# Changing an antibody Fv against the DnaJ J domain

The target is the J domain of the chaperone DnaJ from Stenotrophomonas maltophilia.

Target sequence: DYYEVLGVARTANDEELKKAYRRCAMKFHPDRNPGDAAAEASFKECKEAYEVLSDGNKRRMYDSHG

Starting Fv, numbered sequentially along each chain: VH: QVQLLESGGKLVKPGGSLRLSCAASGFTFSNYSMIWIRQAPGKGLEWISYISYDGNIKIYADSLMGRFTISRDNAKNSLYLQMNSLRTEDTAVYYCARRIFSPSDNDEDEEEKDHWGQGTLVTVSS VL: DIVMTQSPLSLPVTPGEPASISCRSSQSHYEKTGGFEYEWYLQKPGQSPQLLIYLAPFRASGVPDRFSGSGSGTDFTLKISRVEAEDAGVYYCMQSDEYPRTFGGGTKVEIK

This is the structural model for those sequences.
């Protein structure tokens, strides 16, 4: 669940999503986690969650299927 | 104030060796990954090497063909680049840079900015 | 290695006008759901480079909000909504999606 990946409520606004994404991405960034396959997977999850939830159309689509 | 000061650039002959140093101050050096980037005269930027904050992971551009070694001494707040088998195409200004990422979750105290030294010129010529 | 191709090579701009710089990756990342990771840098005349955009779309500290980055797939754009004299310099994109990192060839922005 993308909301769980970012650690935000389903009602999160754009600013909350942006802040959560930055925190998630910095935590797992390759510059802080070199050679860590689990961190790499988490980093990609952060990016994926934000890509979907930060776009109004993609977010509505995601929420309707869940 | 965050400062990065490169040194060691000079004229060397092809096939020679040279060690560059980068002295860091104004931040907790051991928390940050560091990179070397070079710029040949009149040319663009070329990423050349990375070292993790603890020094355990080192990564190099393929163009270096194993001739350079990045290292750090966290006790001395220093970053190094050992360059061997130098070639004329290695002529460049060499920059050390600190990556942007903070060790903390506290966004209010975090400076989200990279820092670069002023560069040191390496000239490889016979 | 991923090749990053910038255009234009030179961009003369009148102060107060918008500017747009393009960067294209040699590899498609459409199979990646998290998008392609890239950064933008500015090197002002006689200075070291400085980061403008990271973890797109974030601006580095101190970068004015007239700078914005966008793009997807293989195509990325840096926009300056109202160019100022201090914006003159060479702009570089860099992919930070895989190692080794690679820079684009640069775009020289000149203020008329």
């Amino acid at each position: 669940d993308y909301y769980e990946v970012l650690g935000v409520a389903r009602t999160a606004n754009d600013e909350e999503l942006k802040k959560a994404y930055r925190r998630c991405a910095m935590k797992f960034h390759p510059d802080r986690n070199p050679g860590d396959a689990a961190a790499e997977a988490s980093f990609k999850e952060c990016k994926e969650a934000y890509e979907v939830l930060s776009d109004g159309n993609k977010r509505r689509m995601y929420d309707s299927h869940g | 104030q965050v400062q990065l000061l490169e040194s060691g650039g000079k004229l060397v002959k092809p096939g020679g060796s040279l060690r560059l140093s980068c002295a860091a101050s104004g931040f907790t050096f051991s928390n940050y990954s560091m990179i070397w980037i070079r710029q040949a005269p009149g040319k663009g930027l070329e990423w050349i090497s990375y070292i993790s904050y603890d020094g355990n992971i080192k990564i190099y551009a393929d163009s270096l063909m194993g001739r350079f070694t990045i290292s750090r001494d966290n006790a001395k707040n220093s970053l190094y680049l050992q360059m061997n088998s130098l070639r004329t195409e290695d002529t460049a200004v060499y920059y050390c840079a600190r990556r942007i990422f903070s060790p903390s979750d506290n966004d209010e105290d975090e400076e989200e900015k990279d820092h670069w030294g002023q560069g040191t010129l390496v000239t490889v010529s016979s | 290695d991923i090749v990053m191709t910038q255009s234009p090579l030179s961009l003369p701009v009148t102060p107060g006008e918008p500017a747009s710089i393009s960067c294209r990756s040699s590899q498609s990342h459409y199979e990646k759901t998290g998008g392609f990771e890239y950064e933008w840098y500015l090197q002002k005349p006689g200075q070291s480079p400085q980061l403008l955009i990271y973890l797109a779309p974030f601006r580095a500290s101190g970068v004015p909000d007239r700078f914005s980055g966008s793009g997807s797939g293989t195509d990325f754009t840096l926009k300056i909504s109202r160019v100022e004299a201090e914006d003159a310099g060479v702009y570089y994109c860099m992919q930070s999606d895989e190692y080794p990192r690679t820079f684009g060839g640069g775009t020289k922005v000149e203020i008329k």

All structures and binding effects here are computed, not measured.

## VH p.Tyr53Leu + VL p.Leu55Ile + VL p.Phe58His + VL p.Arg101Lys

Carrying these changes, the binder is predicted to bind worse than the reference, initially the starting Fv. In the reference's CDR-L2, VL Leu55 rests against target Ala25, Met26 and Phe43, and VL Phe58 against target Lys18, Tyr21 and Arg22. The other two positions make little contact. The mutant cannot be placed reliably, so disturbed CDR-L2 packing is only a possible cause.

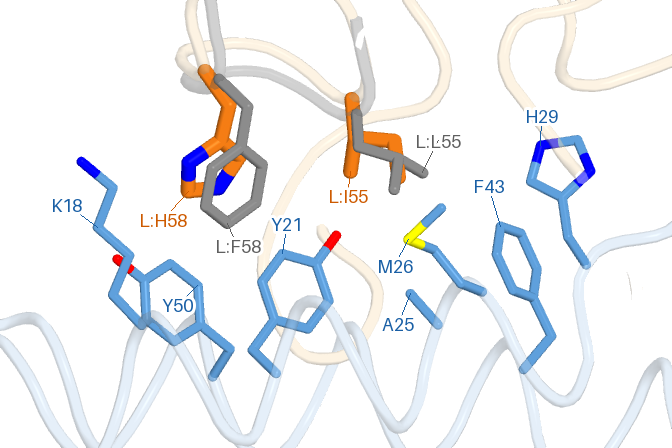
VL p.Leu55Ile + p.Phe58His laid onto the earlier pose near target Tyr21, Met26 and Phe43, with old side chains gray, new ones orange and target residues blue. In every panel, a dashed line is a polar contact in that particular model; the discussion ignores those that don't recur across predictions.

## VH p.Asp107Glu + VH p.Glu112Ile + VL p.Gly35Ile + VL p.Glu37Asp

In this mutant, the modelled association is far stronger than in the reference. In CDR-L1, VL Asp37 now lies against target Phe43 and Lys47, although VL Ile35 loses glycine's backbone hydrogen bond to that lysine. In CDR-H3, VH positions 107 and 112 give up salt bridges to target Arg23 and Arg22, respectively, so those pairings appear dispensable. No single change can take the credit, and all four enter the new reference.

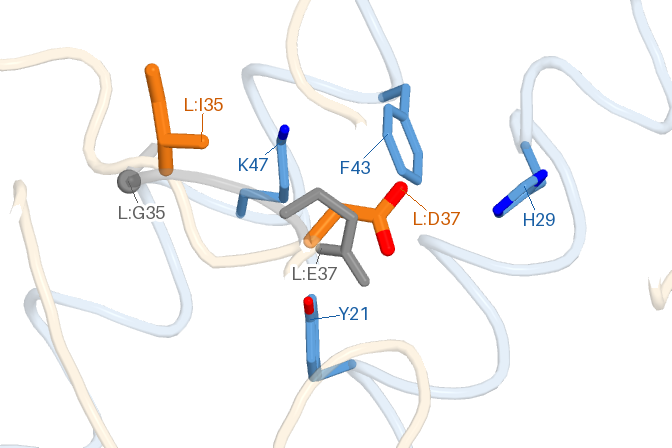
VL p.Glu37Asp + p.Gly35Ile with target Tyr21, His29, Phe43 and Lys47.

## VH p.Ile112Gln

VH p.Ile112Gln is expected to weaken the complex. Both side chains only graze target Arg22, so direct contacts explain little, though the position may prefer a nonpolar residue. The reference keeps isoleucine.

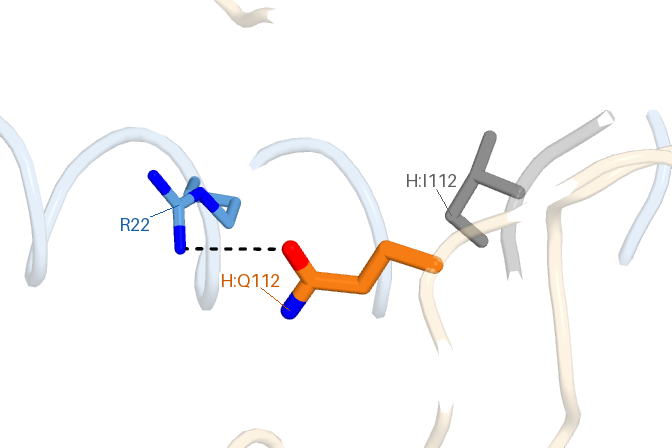
VH p.Ile112Gln beside target Arg22.

## VH p.Ile100Gly + VL p.Thr33Ser

By the model's reckoning, this mutant is a far weaker binder than the reference. VH position 100 loses a faint contact with target Asp31, and VL position 33 one with target Glu51. Such small losses hardly explain the drop, but glycine may loosen CDR-H3, where VH Asp105 loses its backbone hydrogen bond to target Arg32. Neither change is kept.

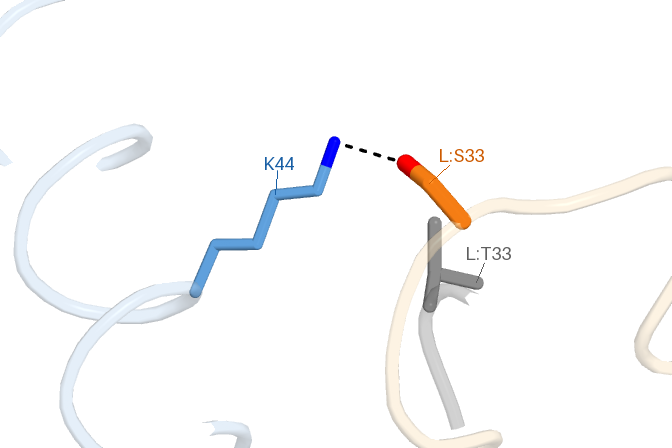
VL p.Thr33Ser near target Lys44, with the old binder laid onto the new pose.

## VL p.Pro57Leu

With VL p.Pro57Leu included, the binder is predicted to outbind the reference. The CDR-L2 proline merely brushes target Lys18, whereas leucine reaches target Tyr21 and Tyr50. Covering these aromatic rings with a nonpolar side chain probably supplies the gain. VH Ile112 also settles against target Met26. This mutant becomes the reference.

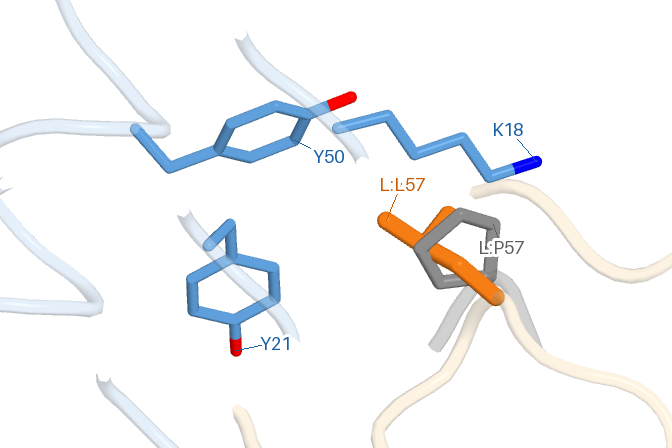
VL p.Pro57Leu with target Lys18, Tyr21 and Tyr50.

## VH p.Ile57Lys + VL p.Tyr54Ala

Carrying this pair, the binder is predicted to bind worse than the reference. VH Ile57 in CDR-H2 covers target Pro34 and Gly35, which lysine scarcely reaches. In the framework, alanine removes the hydrogen bond from VL Tyr54 to target Arg22. Either loss could be responsible, and both changes are dropped.

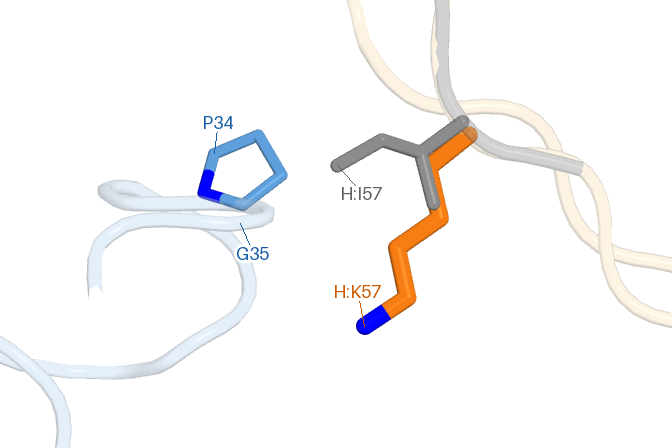
VH p.Ile57Lys with target Pro34 and Gly35.

## VH p.Ser33Arg

In the VH p.Ser33Arg mutant, computed binding is weaker than in the reference. The CDR-H1 serine only skims target Asp31, while arginine lies against target Asp31 and Arg32 and hydrogen-bonds to their backbone. However, VH Tyr53 loses contact with target Pro34, suggesting that the added bulk disturbs the fit around this loop. Serine stays.

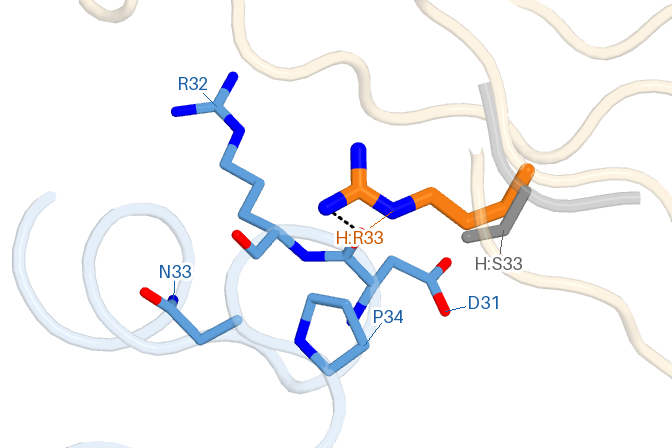
VH p.Ser33Arg beside the target loop from Asp31 to Pro34.

## VH p.Asn106Gln

VH p.Asn106Gln is expected to leave the complex about as stable as before. Either amide at this CDR-H3 position makes only glancing contact with target Arg32, so the extra length seems to offer nothing. The reference stands.

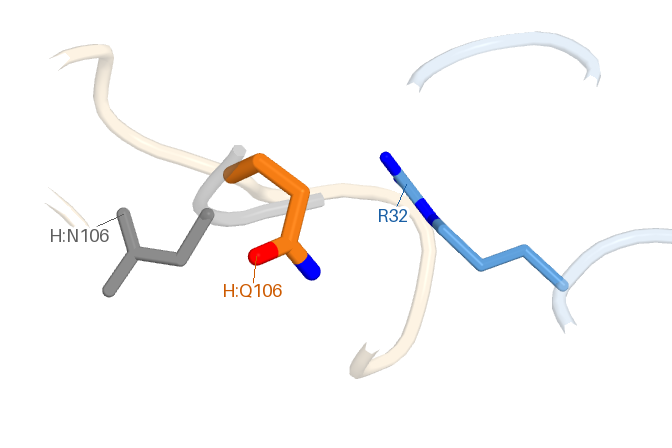
VH p.Asn106Gln near target Arg32.

## VL p.Lys32Ser + VL p.Thr33Tyr

By the model's reckoning, this mutant is a stronger binder than the reference. VL position 32 has no lasting target contact either way, and VL Tyr33 leans on target Glu48 as threonine did. The difference appears at nearby VL Ile35, which gains packing against target Tyr21 and Tyr50 and a backbone-to-backbone hydrogen bond with target Lys47. The pair may seat CDR-L1 better, and both changes are carried forward.

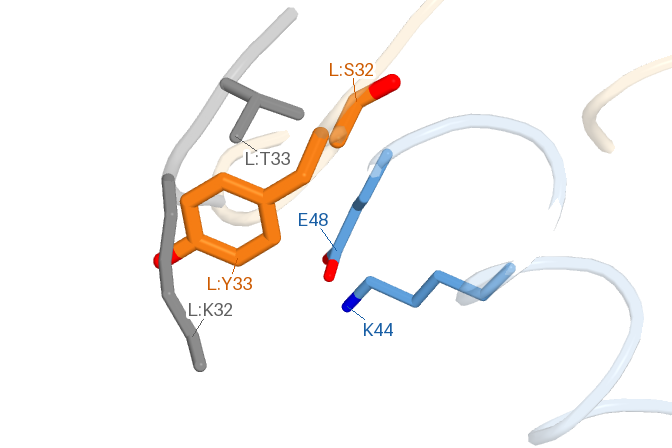
VL p.Lys32Ser + p.Thr33Tyr with target Lys44 and Glu48.

## VH p.Ile112Arg + VL p.Gly34Ser

With these changes included, the binder is predicted to underperform the reference. VH Arg112 still meets target Met26 but brings a positive charge close to target Arg22. VL Ser34 gains a backbone hydrogen bond to target Glu51, while VL Ile35 loses its hold on target Tyr21 and Lys47. Repulsion or a shifted CDR-L1 could be the cause, and neither change is retained.

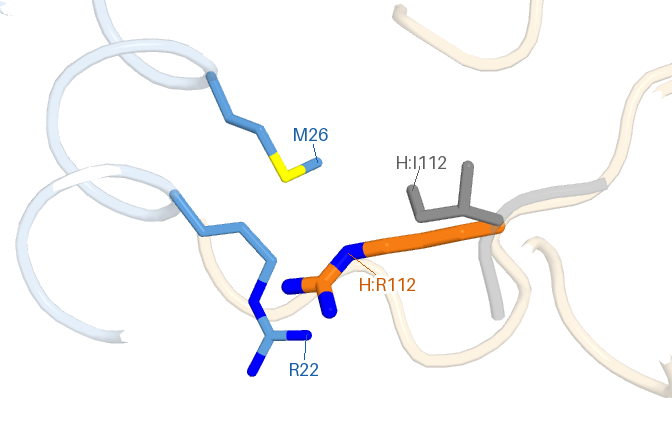
VH p.Ile112Arg with target Arg22 and Met26.

## VH p.Asp105Ser + VL p.Tyr33His

Carrying this pair, the binder is predicted to bind much like the reference. VH position 105 stays marginal to target Arg32. VL His33 trades tyrosine's packing against target Glu48 for light contacts with target Lys44, Glu48 and Glu51. A new salt bridge from VH Glu110 to target Arg32 brings no evident net gain, and the reference is unchanged.

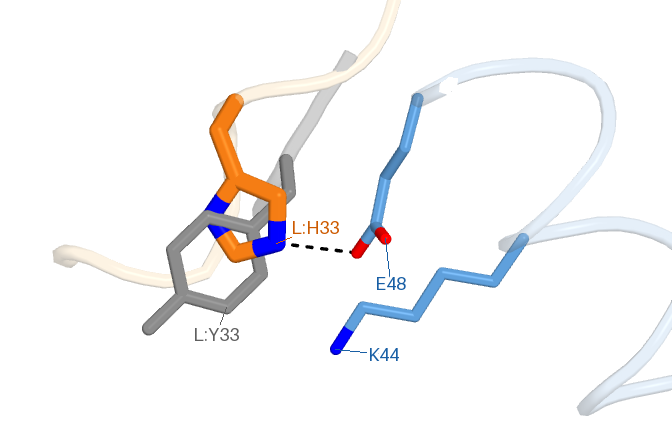
VL p.Tyr33His with target Lys44 and Glu48.

## VH p.Ser33Asp + VL p.Glu31Lys + VL p.Tyr33Pro + VL p.Tyr54Phe

In this mutant, the modelled association is far weaker than in the reference. VH Asp33 puts a negative charge near target Asp31, and VL Phe54 lacks the hydroxyl that bonded to target Arg22. VH Ser102 also loses its backbone hydrogen bond to target Arg32. VL Pro33 contacts target Lys44 and Glu48, while VL position 31 stays clear of the target. Repulsion and lost hydrogen bonds are plausible causes, and all four changes are discarded.

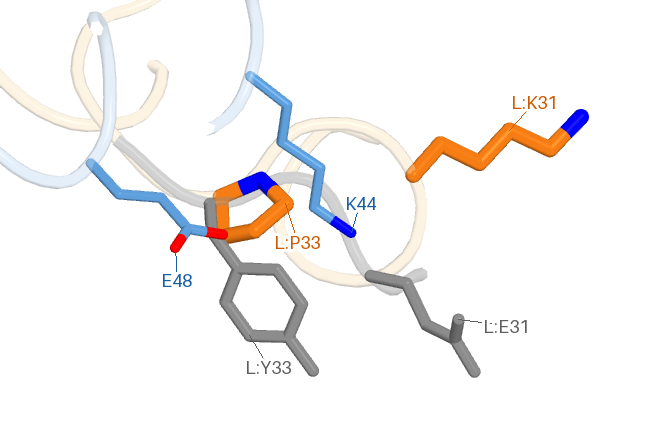
VL p.Glu31Lys + p.Tyr33Pro with target Lys44 and Glu48.

## VH p.Ser104Gln + VL p.Tyr33Leu + VL p.Gly34Asn + VL p.Phe58Trp

This combination is expected to weaken the complex greatly. VH position 104 has no stable contact before or after, and VL Leu33 still meets target Glu48. VL Asn34 hydrogen-bonds to target Glu51, but VL Ile35 again loses target Tyr21 and its backbone bond to target Lys47. VL Trp58 exchanges target Tyr21 for Lys19, and VL Leu55 leaves target Phe43. The new polar bonds seem a poor trade for that packing, so the reference stands.

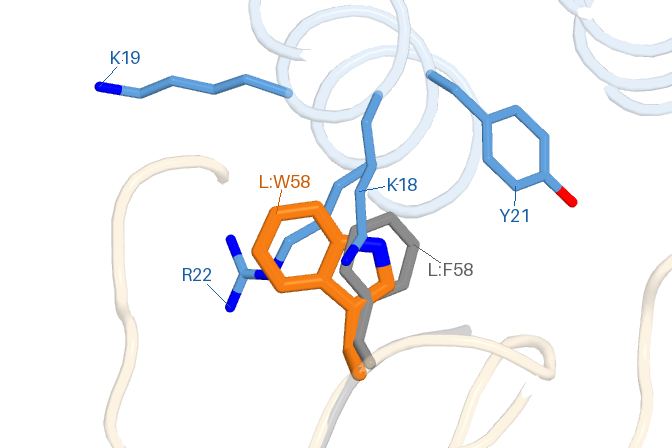
VL p.Phe58Trp with target Lys18, Lys19, Tyr21 and Arg22.

## VH p.Asp105Ser

By the model's reckoning, VH p.Asp105Ser alone gives about as good a binder as the reference. A faint contact with target Arg32 becomes a backbone hydrogen bond, which needs no particular side chain. The aspartate's charge appears unimportant, and the change is not adopted.

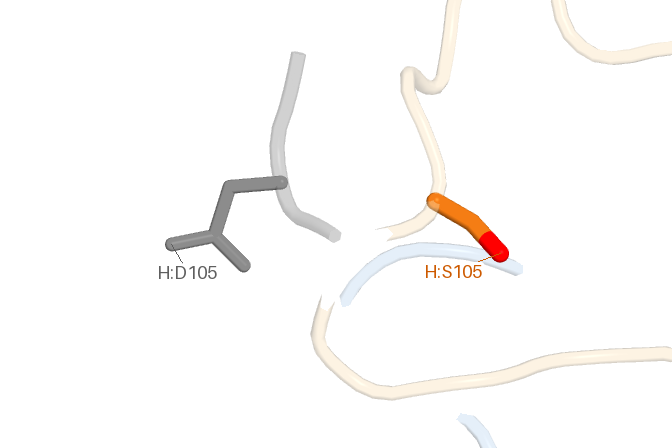
VH p.Asp105Ser, with the old binder laid onto the new pose and no target residue close enough to draw.

## VH p.Asn106Gln

With VH p.Asn106Gln included, now on the updated reference, the binder is predicted to track that reference closely. Asparagine has no persistent contact here, and glutamine just grazes target Arg32, apparently too little to matter. Asparagine stays.

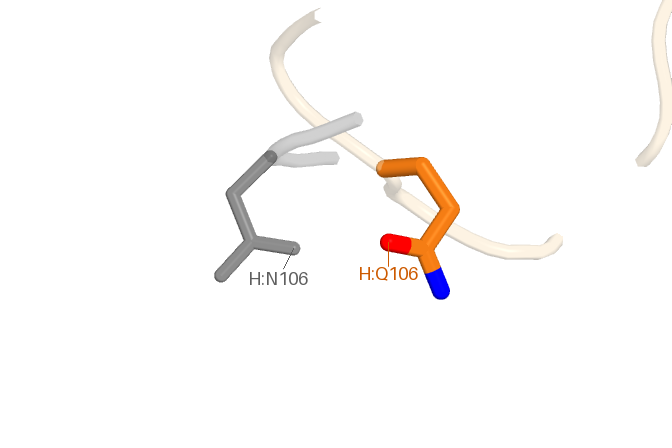
VH p.Asn106Gln, with no target residue close enough to draw.

## What the target wants from a binder

The best design carries VH p.Asp107Glu + p.Glu112Ile and VL p.Lys32Ser + p.Thr33Tyr + p.Gly35Ile + p.Glu37Asp + p.Pro57Leu. It is predicted to bind far better than the starting Fv, with a confidently modelled interface.

Final sequence: VH: QVQLLESGGKLVKPGGSLRLSCAASGFTFSNYSMIWIRQAPGKGLEWISYISYDGNIKIYADSLMGRFTISRDNAKNSLYLQMNSLRTEDTAVYYCARRIFSPSDNEEDEEIKDHWGQGTLVTVSS VL: DIVMTQSPLSLPVTPGEPASISCRSSQSHYESYGIFDYEWYLQKPGQSPQLLIYLALFRASGVPDRFSGSGSGTDFTLKISRVEAEDAGVYYCMQSDEYPRTFGGGTKVEIK

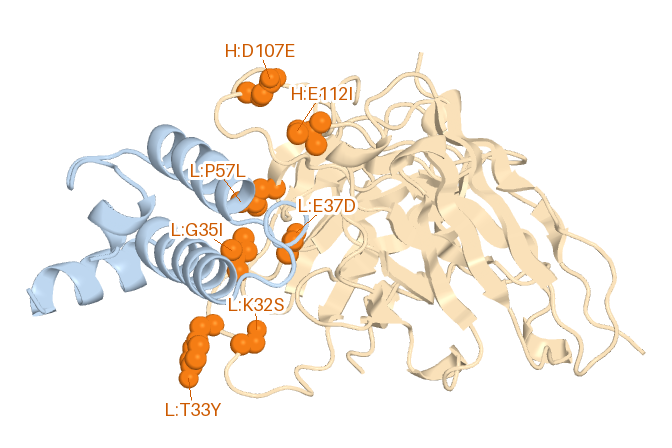
The final complex, with the target pale blue, the binder pale orange and side chains that differ from the start as orange spheres.

The predictions favor nonpolar coverage of the target's helices. VL Ile35 and Leu57 share target Tyr21 and Tyr50, with the leucine the only gain traced to a single change. VL Phe58 also covers target Tyr21, VL Leu55 meets target Ala25 and Phe43, and VH Phe101 and Ile112 meet target Met26. In the target's loop, Pro34 is held by VH Ser52, Tyr53 and Ile57.

Polar contacts complete the modelled interface. VH Arg99 forms a salt bridge with target Asp31, and VL Asp97 with target Lys47. VL Tyr54 hydrogen-bonds to target Arg22, VL Asp37 to target His29, and the VH Ser102 backbone to target Arg32.

The predictions favor keeping a small, neutral residue at VH 33, a nonpolar one at VH 112 and glycine at VL 34, though much of that evidence comes from combined changes. The tested changes at VH 105 and 106 make little difference. Avoid placing like charges beside target Arg22 or Asp31, and avoid gaining hydrogen bonds at the expense of packing around target Tyr21 and Pro34.